The target is the transcriptional regulator SlyA from Mycobacteriaceae.

Target sequence: MDIDGTATLGYLLTRTATSLRGKVAARLEPMGLSLPEYICMHILRTYPGMSNSELARQAMVTRQAMNAVLHRLEQEGLISRPENADHGRSLPARLTRRGTTQLEKAAEAVTAAENEVMEKLTADERRALKAMLAKCVPSQLP

Starting minibinder sequence: SQSEWELFLIQRQFLLEVTWEAEDRGSPVADELAELFDEFQDALDAGDPERAREVYREFLRVLRGQ

Folding the sequences together gives this model.
């Protein structure tokens, strides 16, 4: 281990997140999904109809990037929007049945990527790590 | 270096929040800032600190032009 005891939390989180992003993206690519598309679908499963601005904040991307993601997901039939969309205005999106099925398959790929990143941890350690990080994450939703 | 990667974490959050603010108020540079943020993230994902620094400087240049 090249970084023992002296590494800061910020460094460890950044390097781990970079590794995880790469492994997730690689496992999603054969399915025709990008990482931002997966994140968006995951959020929409929990919060159907969340606005584009709130999606962007939850996904930690720009609103421009989230708008592009939503457009691609709609083109692929993975989400749908209400019929009476106004010009230039974001509308609430919901997963389609096909979108829900694709998200379930994607979640398996994401779990596999997470296991690769955490391969040196036991199952108990993985659960403990996730629980501790969850306590540190600020609440972003009412 | 370790300290550089911590700096990029701080810079990423700053660029994102500034871009969100520009998008919220309809700034004429909001789209350009969003594209630069995406380039910054791409540089981080590629492990390319020189490109990340270059993009960060360009972001500040665009912002200061406001």
């Amino acid at each position: 281990m090249d970084i023992d005891g002296t590494a800061t939390l910020g460094y460890l989180l950044t390097r781990t997140a970079t590794s995880l992003r790469g492994k997730v993206a690689a496992r999603l690519e054969p399915m025709g999904l990008s990482l931002p598309e997966y994140i968006c679908m995951h959020i929409l499963r929990t919060y159907p109809g969340m606005s584009n601005s709130e999606l962007a904040r939850q996904a930690m991307v720009t609103r421009q990037a989230m708008n592009a993601v939503l457009h691609r997901l709609e083109q692929e039939g993975l989400i749908s929007r209400p019929e009476n969309a106004d010009h230039g205005r974001s509308l609430p999106a919901r997963l389609t049945r096909r979108g829900t099925t694709q998200l379930e398959k994607a979640a398996e790929a994401v779990t596999a990527a997470e296991n690769e990143v955490m391969e040196k941890l036991t199952a108990d350690e993985r659960r403990a790590l996730k629980a501790m990080l969850a306590k540190c994450v600020p609440s972003q939703l009412p | 270096s370790q300290s550089e990667w911590e700096l990029f974490l701080i810079q990423r959050q700053f660029l994102l929040e500034v871009t969100w603010e520009a998008e919220d108020r309809g700034s004429p540079v909001a789209d350009e800032l969003a594209e630069l943020f995406d380039e910054f993230q791409d540089a981080l994902d590629a492990g390319d600190p020189e490109r990340a620094r270059e993009v960060y400087r360009e972001f500040l240049r665009v912002l200061r032009g406001q």

All structures and effects on binding described here are computed predictions, and none has been tested by experiment.

## Step 1: Glu23Lys

True or false: relative to the starting design, which is the first incumbent, Glu23Lys in the binder's first helix is predicted to favor binding.

Result: False; it is predicted to disfavor binding strongly. Glu23 rests against target Thr62 and Arg63 and hydrogen-bonds to the backbone of Arg63 and Gln64. With lysine, the binder cannot be placed reliably. A likely reason is that lysine cannot accept hydrogen bonds as a carboxylate does, and it brings positive charge near Arg63.

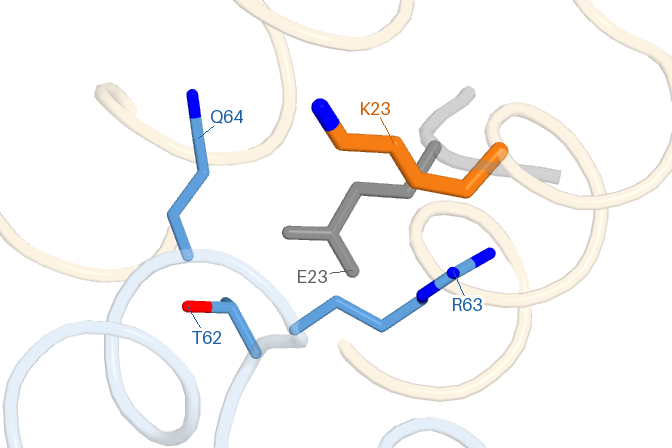
Glu23Lys beside target Thr62, Arg63 and Gln64, with the old side chain gray, the new one orange and target residues blue. Throughout, dashed lines are the polar contacts of just the one model drawn; the description keeps to bonds found in a majority of the models.

## Step 2: Leu16Ile

How does the Leu16Ile variant stack up against the incumbent on predicted binding?

Result: Roughly level, so the incumbent stays. From the first helix, either side chain lies against target Met60, Val61 and Thr62. This target loop seems to tolerate different branching when size and hydrophobicity are preserved.

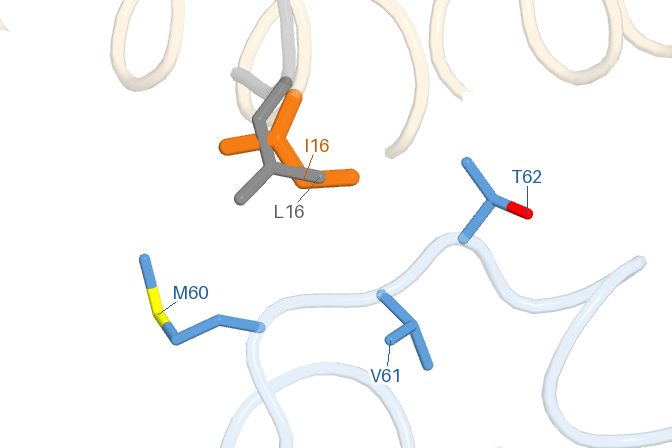
Leu16Ile with target Met60, Val61 and Thr62.

## Step 3: Asp31Met

Does the Asp31Met variant gain or lose predicted affinity?

Result: Neither; it is about unchanged, and the substitution is dropped. In the second helix, methionine touches target Gln64 just as aspartate does. Trading the charge for a longer, nonpolar side chain apparently offers this polar neighbor no net benefit.

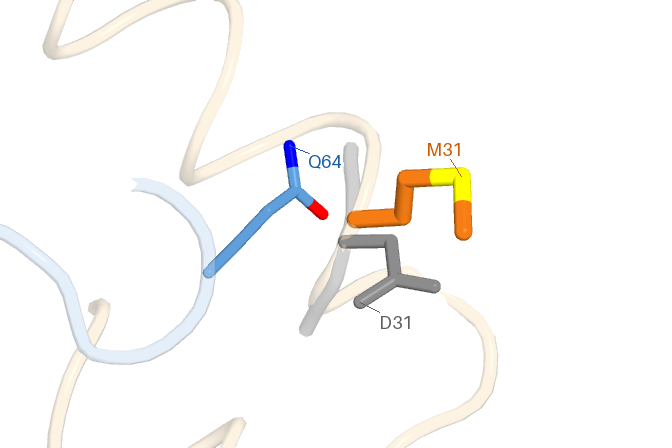
Asp31Met with target Gln64.

## Step 4: Gln2Leu+Gln41Phe

Is the Gln2Leu+Gln41Phe variant predicted to be the better binder here?

Result: No, it is predicted to be far worse, and both glutamines stay. Near the binder's N-terminus, Gln2 leans on target Tyr11, whereas leucine only grazes target Thr8. In the second helix, Gln41 meets target Arg21, whereas phenylalanine finds no lasting partner. Each hydrophobic replacement gives up a contact, so either could account for the decline.

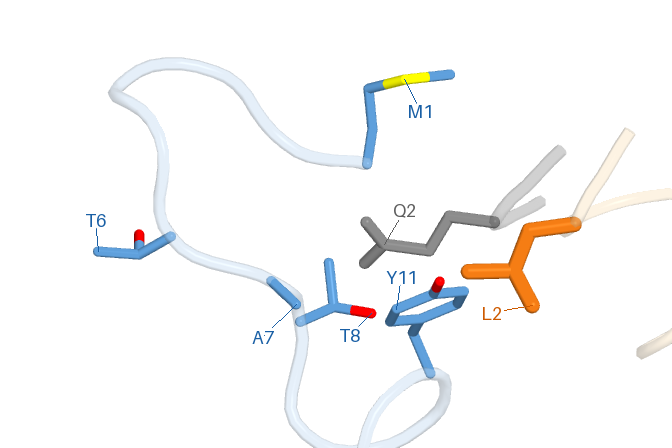
Gln2Leu with target Met1, Thr6, Ala7, Thr8 and Tyr11.

## Step 5: Leu60Ile

Can the Leu60Ile variant be expected to out-bind the incumbent?

Result: No, it roughly ties and is not kept. Binder position 60 lies in the third helix, and neither residue there makes a steady contact with the target, which fits a neutral outcome for so conservative a swap.

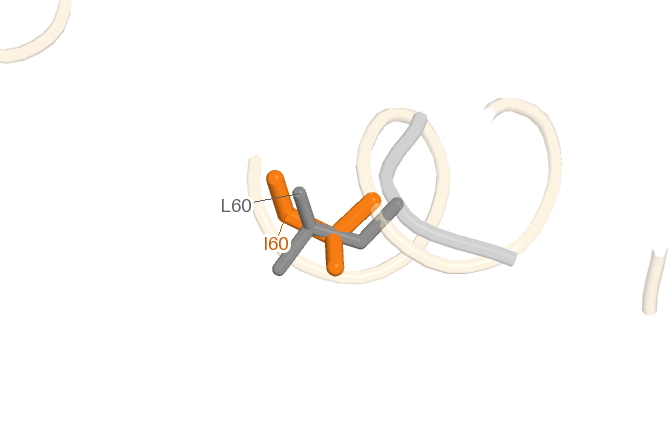
Binder Leu60Ile, with no target residue close enough to be drawn.

## Step 6: Leu16Phe+Leu44Met

True or false: relative to the incumbent, Leu16Phe+Leu44Met would favor modeled binding.

Result: False; modeled binding is much weaker, and the pair is rejected. Phe16 keeps target Met60 and Val61 but exchanges Thr62 for Arg57. Nearby, binder Trp20 loses its packing with target Met60 and its hydrogen bond to the Val61 backbone, gaining contacts with Ala56 and Arg63. Target Arg57 switches its salt bridge from binder Asp24 to Glu17.

The larger ring may be displacing its neighbors. Position 44 in the second helix only brushes the target with either residue, though its share of the loss cannot be separated.

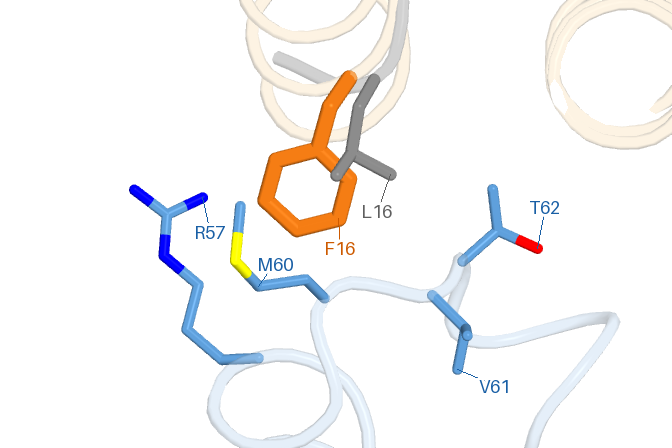
Leu16Phe with target Arg57, Met60, Val61 and Thr62.

## Step 7: Asp31Ser

How does the Asp31Ser variant compare with the incumbent on predicted binding?

Result: Ahead of it, and it becomes the incumbent. Serine hydrogen-bonds to target Gln64, which aspartate merely rests against, while binder Glu6 loses its packing with target Tyr11. Since methionine also removes the charge and brings no gain, the benefit plausibly comes from a small hydroxyl group well placed for the glutamine's amide.

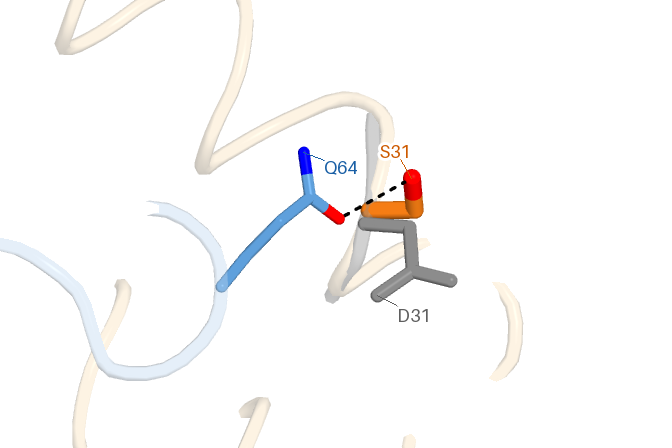
Asp31Ser with target Gln64.

## Step 8: Glu6Tyr+Leu9Ile

Does the Glu6Tyr+Leu9Ile variant gain or lose affinity in the model?

Result: It loses predicted affinity and is set aside. Both positions are in the first helix. Glu6 hydrogen-bonds to target Thr8 and sits against Gly10, while tyrosine holds no steady contact. Ile9 meets target Thr14 more fully than leucine does. Losing the glutamate's contacts is the likelier cause, although neither substitution is tested alone.

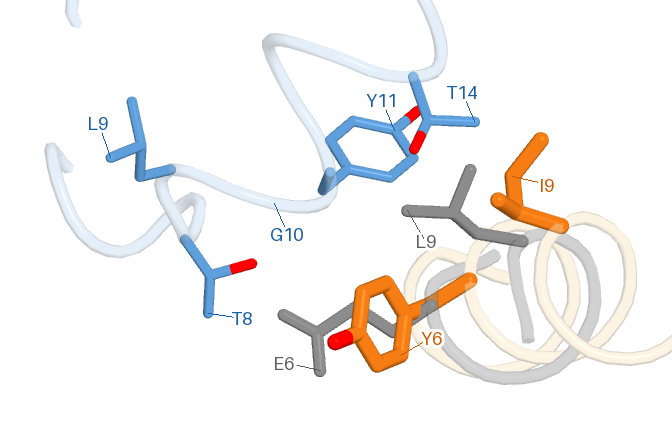
Glu6Tyr+Leu9Ile with target Thr8, Leu9, Gly10, Tyr11 and Thr14.

## Step 9: Ser27Leu

Is the Ser27Leu variant predicted to be the better binder?

Result: No, it is predicted to be comparable, so serine stays. Position 27 sits in the loop between the binder's first two helices. Neither residue engages the target, leaving the added hydrophobic surface without a partner there.

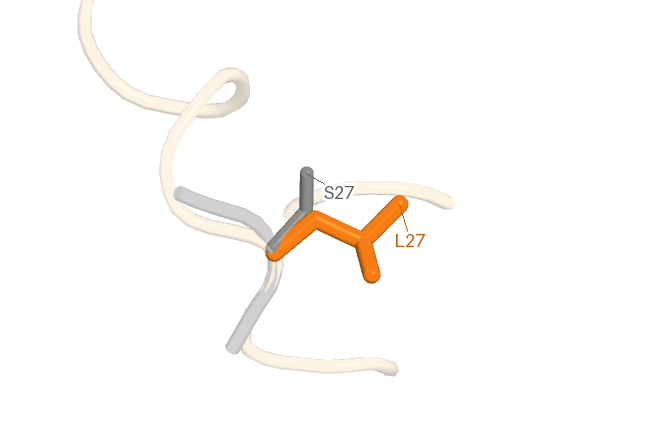
Ser27Leu, with no target residue near enough to be drawn.

## Step 10: Asp24Tyr+Ser31Asp

Can the Asp24Tyr+Ser31Asp variant out-bind the incumbent in the prediction?

Result: No, it falls far short and is discarded. Asp24, late in the first helix, forms salt bridges with target Arg57 and Arg63; uncharged tyrosine only skims Arg63. Restoring Asp31 removes the hydrogen bond to target Gln64 and reverses the favorable substitution of step 7. That reversal probably explains part of the loss, and the broken charge pairs may add to it.

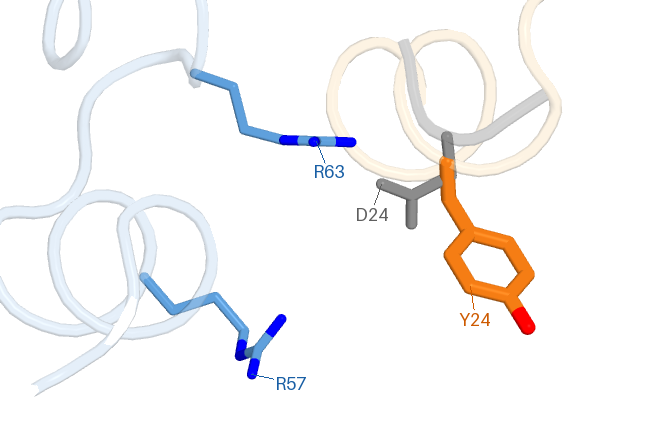
Asp24Tyr with target Arg57 and Arg63.

## Step 11: Glu23Gly+Phe37Tyr

True or false: Glu23Gly+Phe37Tyr is expected to favor binding relative to the incumbent.

Result: False; expected binding is far poorer, and the incumbent stands. The variant has no dependable modeled position on the target, so its contacts are unknown. Glycine removes the side chain that bonds to the backbone of target Arg63 and Gln64, and it tends to destabilize helices. Tyrosine adds a hydroxyl to a second-helix ring that otherwise lies against target Thr62. Either change could contribute.

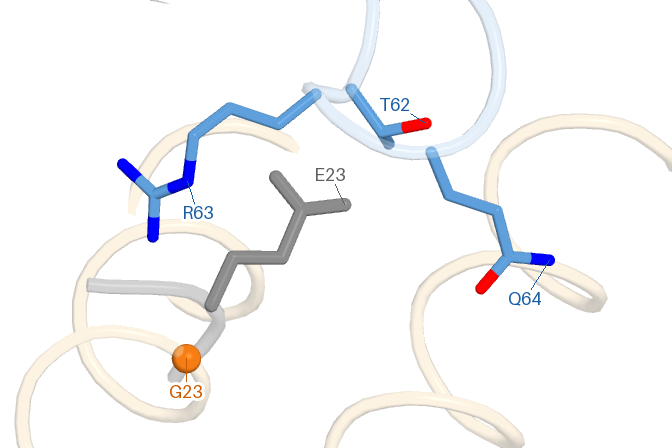
Glu23Gly with target Thr62, Arg63 and Gln64.

## Step 12: Glu23Lys+Ala34Asp

Where does the Glu23Lys+Ala34Asp variant stand against the incumbent on computed binding?

Result: Far behind it, so neither substitution is kept. Again no trustworthy bound arrangement emerges. Glu23Lys alone has that effect in step 1 and may suffice here. Ala34, in the second helix, fits against target Thr62 and Gln64. A larger, charged aspartate might crowd that spot, but its own effect is unresolved.

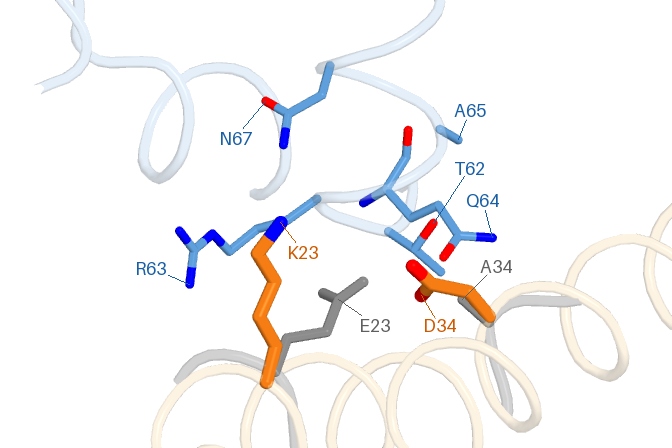
Glu23Lys+Ala34Asp laid onto the earlier design's pose, with target Thr62, Arg63, Gln64, Ala65 and Asn67.

## Step 13: Leu16Trp

Does the Leu16Trp variant gain or lose predicted affinity?

Result: It loses a great deal, and leucine stays. Like phenylalanine, tryptophan reaches target Arg57 and leaves Thr62. It hydrogen-bonds to the backbone of target Val61, while binder Trp20 loses that bond and trades target Met60 for Ala56. Binder Glu23 also loses its packing with target Thr62, and new contacts between binder Glu6 and target Tyr11 do not make up the difference.

Both aromatic variants disturb Trp20 in a similar way, whereas isoleucine is tolerated, suggesting a size limit at position 16.

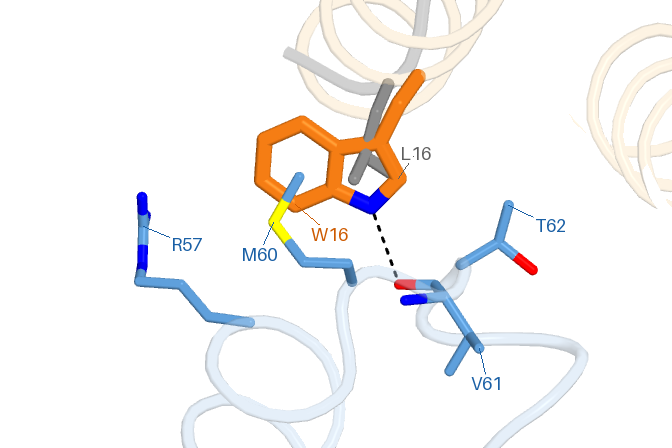
Leu16Trp with target Arg57, Met60, Val61 and Thr62.

## Step 14: Phe37His+Asp45Glu

Is the Phe37His+Asp45Glu variant predicted to bind better than the incumbent?

Result: No, much worse, and it is dropped. Both second-helix positions keep their partners: His37 touches target Thr62, and Glu45 retains the salt bridge to target Arg21 and adds packing. The losses lie elsewhere. Binder Trp5 leaves target Arg15, binder Arg12 loses its hydrogen bond to the backbone of target Met60, and binder Asp24 loses its salt bridge to target Arg57. A more polar ring or a longer acid may shift how the binder sits.

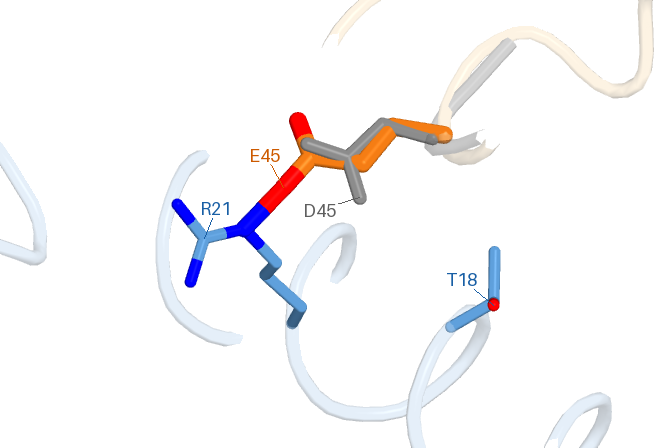
Asp45Glu with target Thr18 and Arg21.

## Step 15: Glu35Asp+Gly47Glu

Can the Glu35Asp+Gly47Glu variant be expected to out-bind the incumbent?

Result: Yes, it can, and both substitutions join Ser31 in the new incumbent. In the second helix, the shorter Asp35 hydrogen-bonds to target Gln64, which glutamate hardly contacts. In the following loop, Glu47 forms a salt bridge with target Arg15 and rests on Thr18, where glycine has no steady contact. Both changes seem suited to this polar, arginine-rich surface, and the credit cannot be divided.

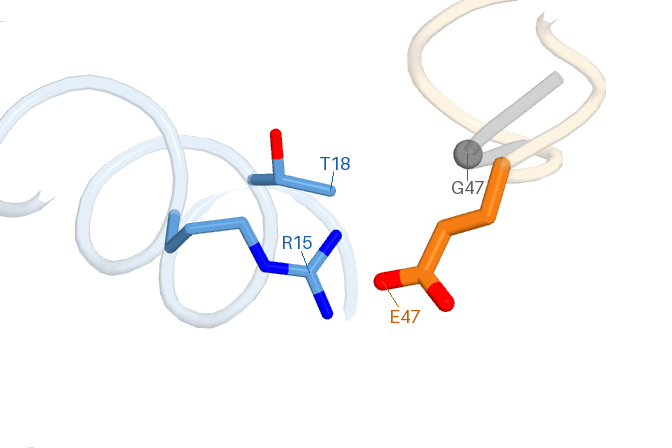
Gly47Glu with target Arg15 and Thr18.

## Step 16: Ser27Leu+Val55Thr

True or false: relative to the incumbent, Ser27Leu+Val55Thr would favor predicted binding.

Result: False; predicted binding is essentially unaffected, and the incumbent remains. Neither loop position 27 nor third-helix position 55 engages the target before or after, in keeping with the other neutral changes away from the interface.

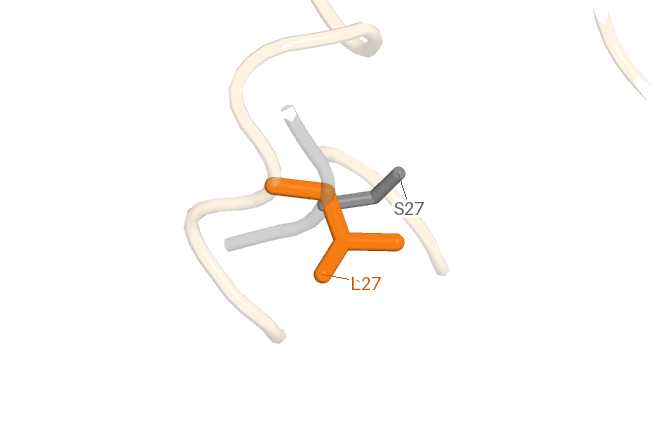
Ser27Leu, with no target residue close enough to appear.

## Step 17: Leu9Phe+Ala52Leu

How does the Leu9Phe+Ala52Leu variant stack up against the incumbent on modeled binding?

Result: Ahead of it, and both substitutions are carried forward. Phe9 settles against target Thr14, which leucine only grazes. Neighboring binder Trp5 changes from packing with Thr14 to hydrogen-bonding with it, and also reaches target Thr18. Binder Arg12 is no longer close to the like charge of target Arg21, though the backbone of binder Glu23 loses a hydrogen bond to target Arg63.

The ring plausibly fills space along the target helix. Leu52, in the third helix, makes no steady target contact, but an effect through the binder's fold cannot be excluded.

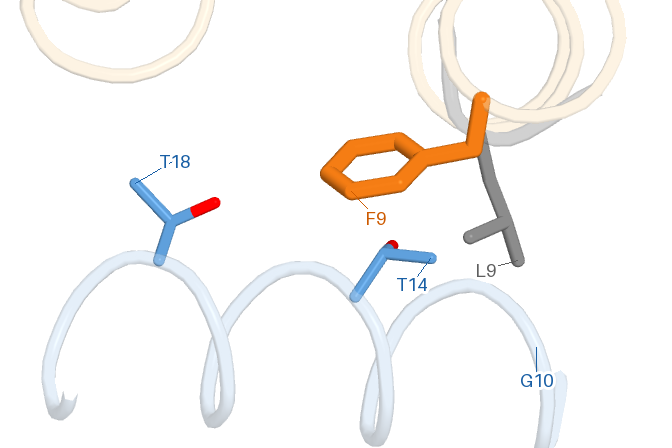
Leu9Phe with target Gly10, Thr14 and Thr18.

## Step 18: Phe37Gln+Leu44Met

Does the Phe37Gln+Leu44Met variant gain or lose computed affinity?

Result: It loses computed affinity and is not adopted. Gln37 still meets target Thr62, and Met44, like leucine, just brushes target Thr18, so the local contacts do not explain the decline. Farther off, binder Trp5 loses its hydrogen bond to target Thr14 and its packing with Thr18, perhaps through a shift between the binder's helices.

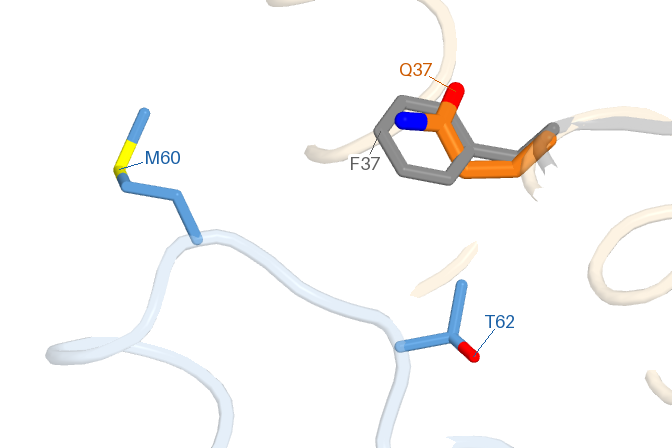
Phe37Gln with target Met60 and Thr62.

## Step 19: Gln2Ala

Is the Gln2Ala variant predicted to be the better binder here?

Result: No, it is predicted to be comparable, and glutamine stays. At the start of the first helix, alanine keeps the contact with target Tyr11 and gives up the one with target Ala7. The glutamine's amide therefore appears dispensable.

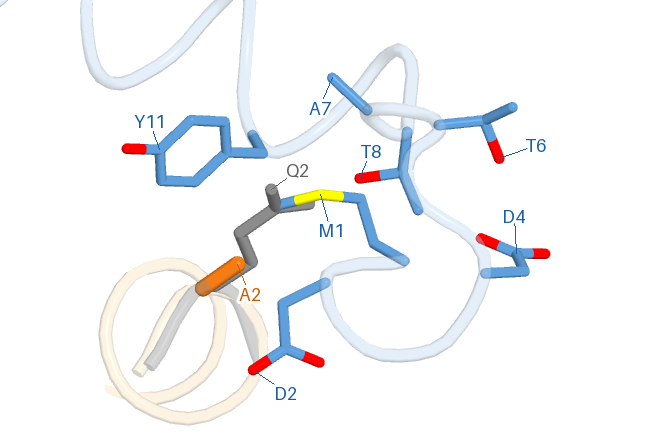
Gln2Ala with nearby target residues, including Thr6, Ala7, Thr8 and Tyr11.

## What do the predictions favor against SlyA?

The best design overall is the incumbent from step 17, carrying Leu9Phe+Asp31Ser+Glu35Asp+Gly47Glu+Ala52Leu. It is predicted to bind far better than the starting design, and its interface is modeled with confidence.

Final sequence: SQSEWELFFIQRQFLLEVTWEAEDRGSPVASELADLFDEFQDALDAEDPERLREVYREFLRVLRGQ

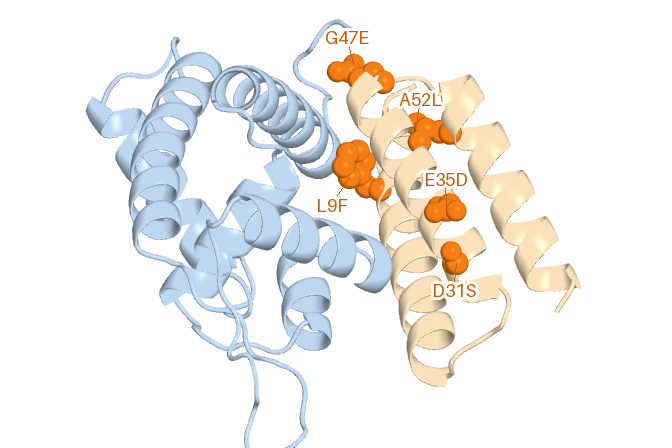
The final complex, with the target pale blue, the binder pale orange and side chains that differ from the start as orange spheres.

Around the target's stretch from Arg57 to Gln64, the predictions favor a medium-sized aliphatic residue at binder position 16, leaving Trp20 room to meet target Met60 and Val61. They favor acids at binder positions 23 and 24, the first for the target backbone and the second for target Arg57 and Arg63. Short hydrogen-bonding side chains suit target Gln64: binder Ser31 helps alone, and Asp35 appears in a favorable pair. Binder Ala34 and Phe37 seem worth keeping beside target Thr62, although their replacements are tested only in pairs.

Along the target's stretch from Thr8 to Arg21, the favored binder offers aromatic Trp5 and Phe9, polar Gln41, and acidic Glu6, Asp45 and Glu47. Support for Phe9 and Glu47 also comes from paired substitutions, and in the final model Glu47 touches target Thr18 without its earlier salt bridge.

The predictions argue against lysine at binder position 23, bulky rings at 16 and, less directly, aromatic replacements for Glu6, Asp24 or Gln41. Substitutions made only away from the interface, at positions 27, 55 and 60, bring no predicted gain.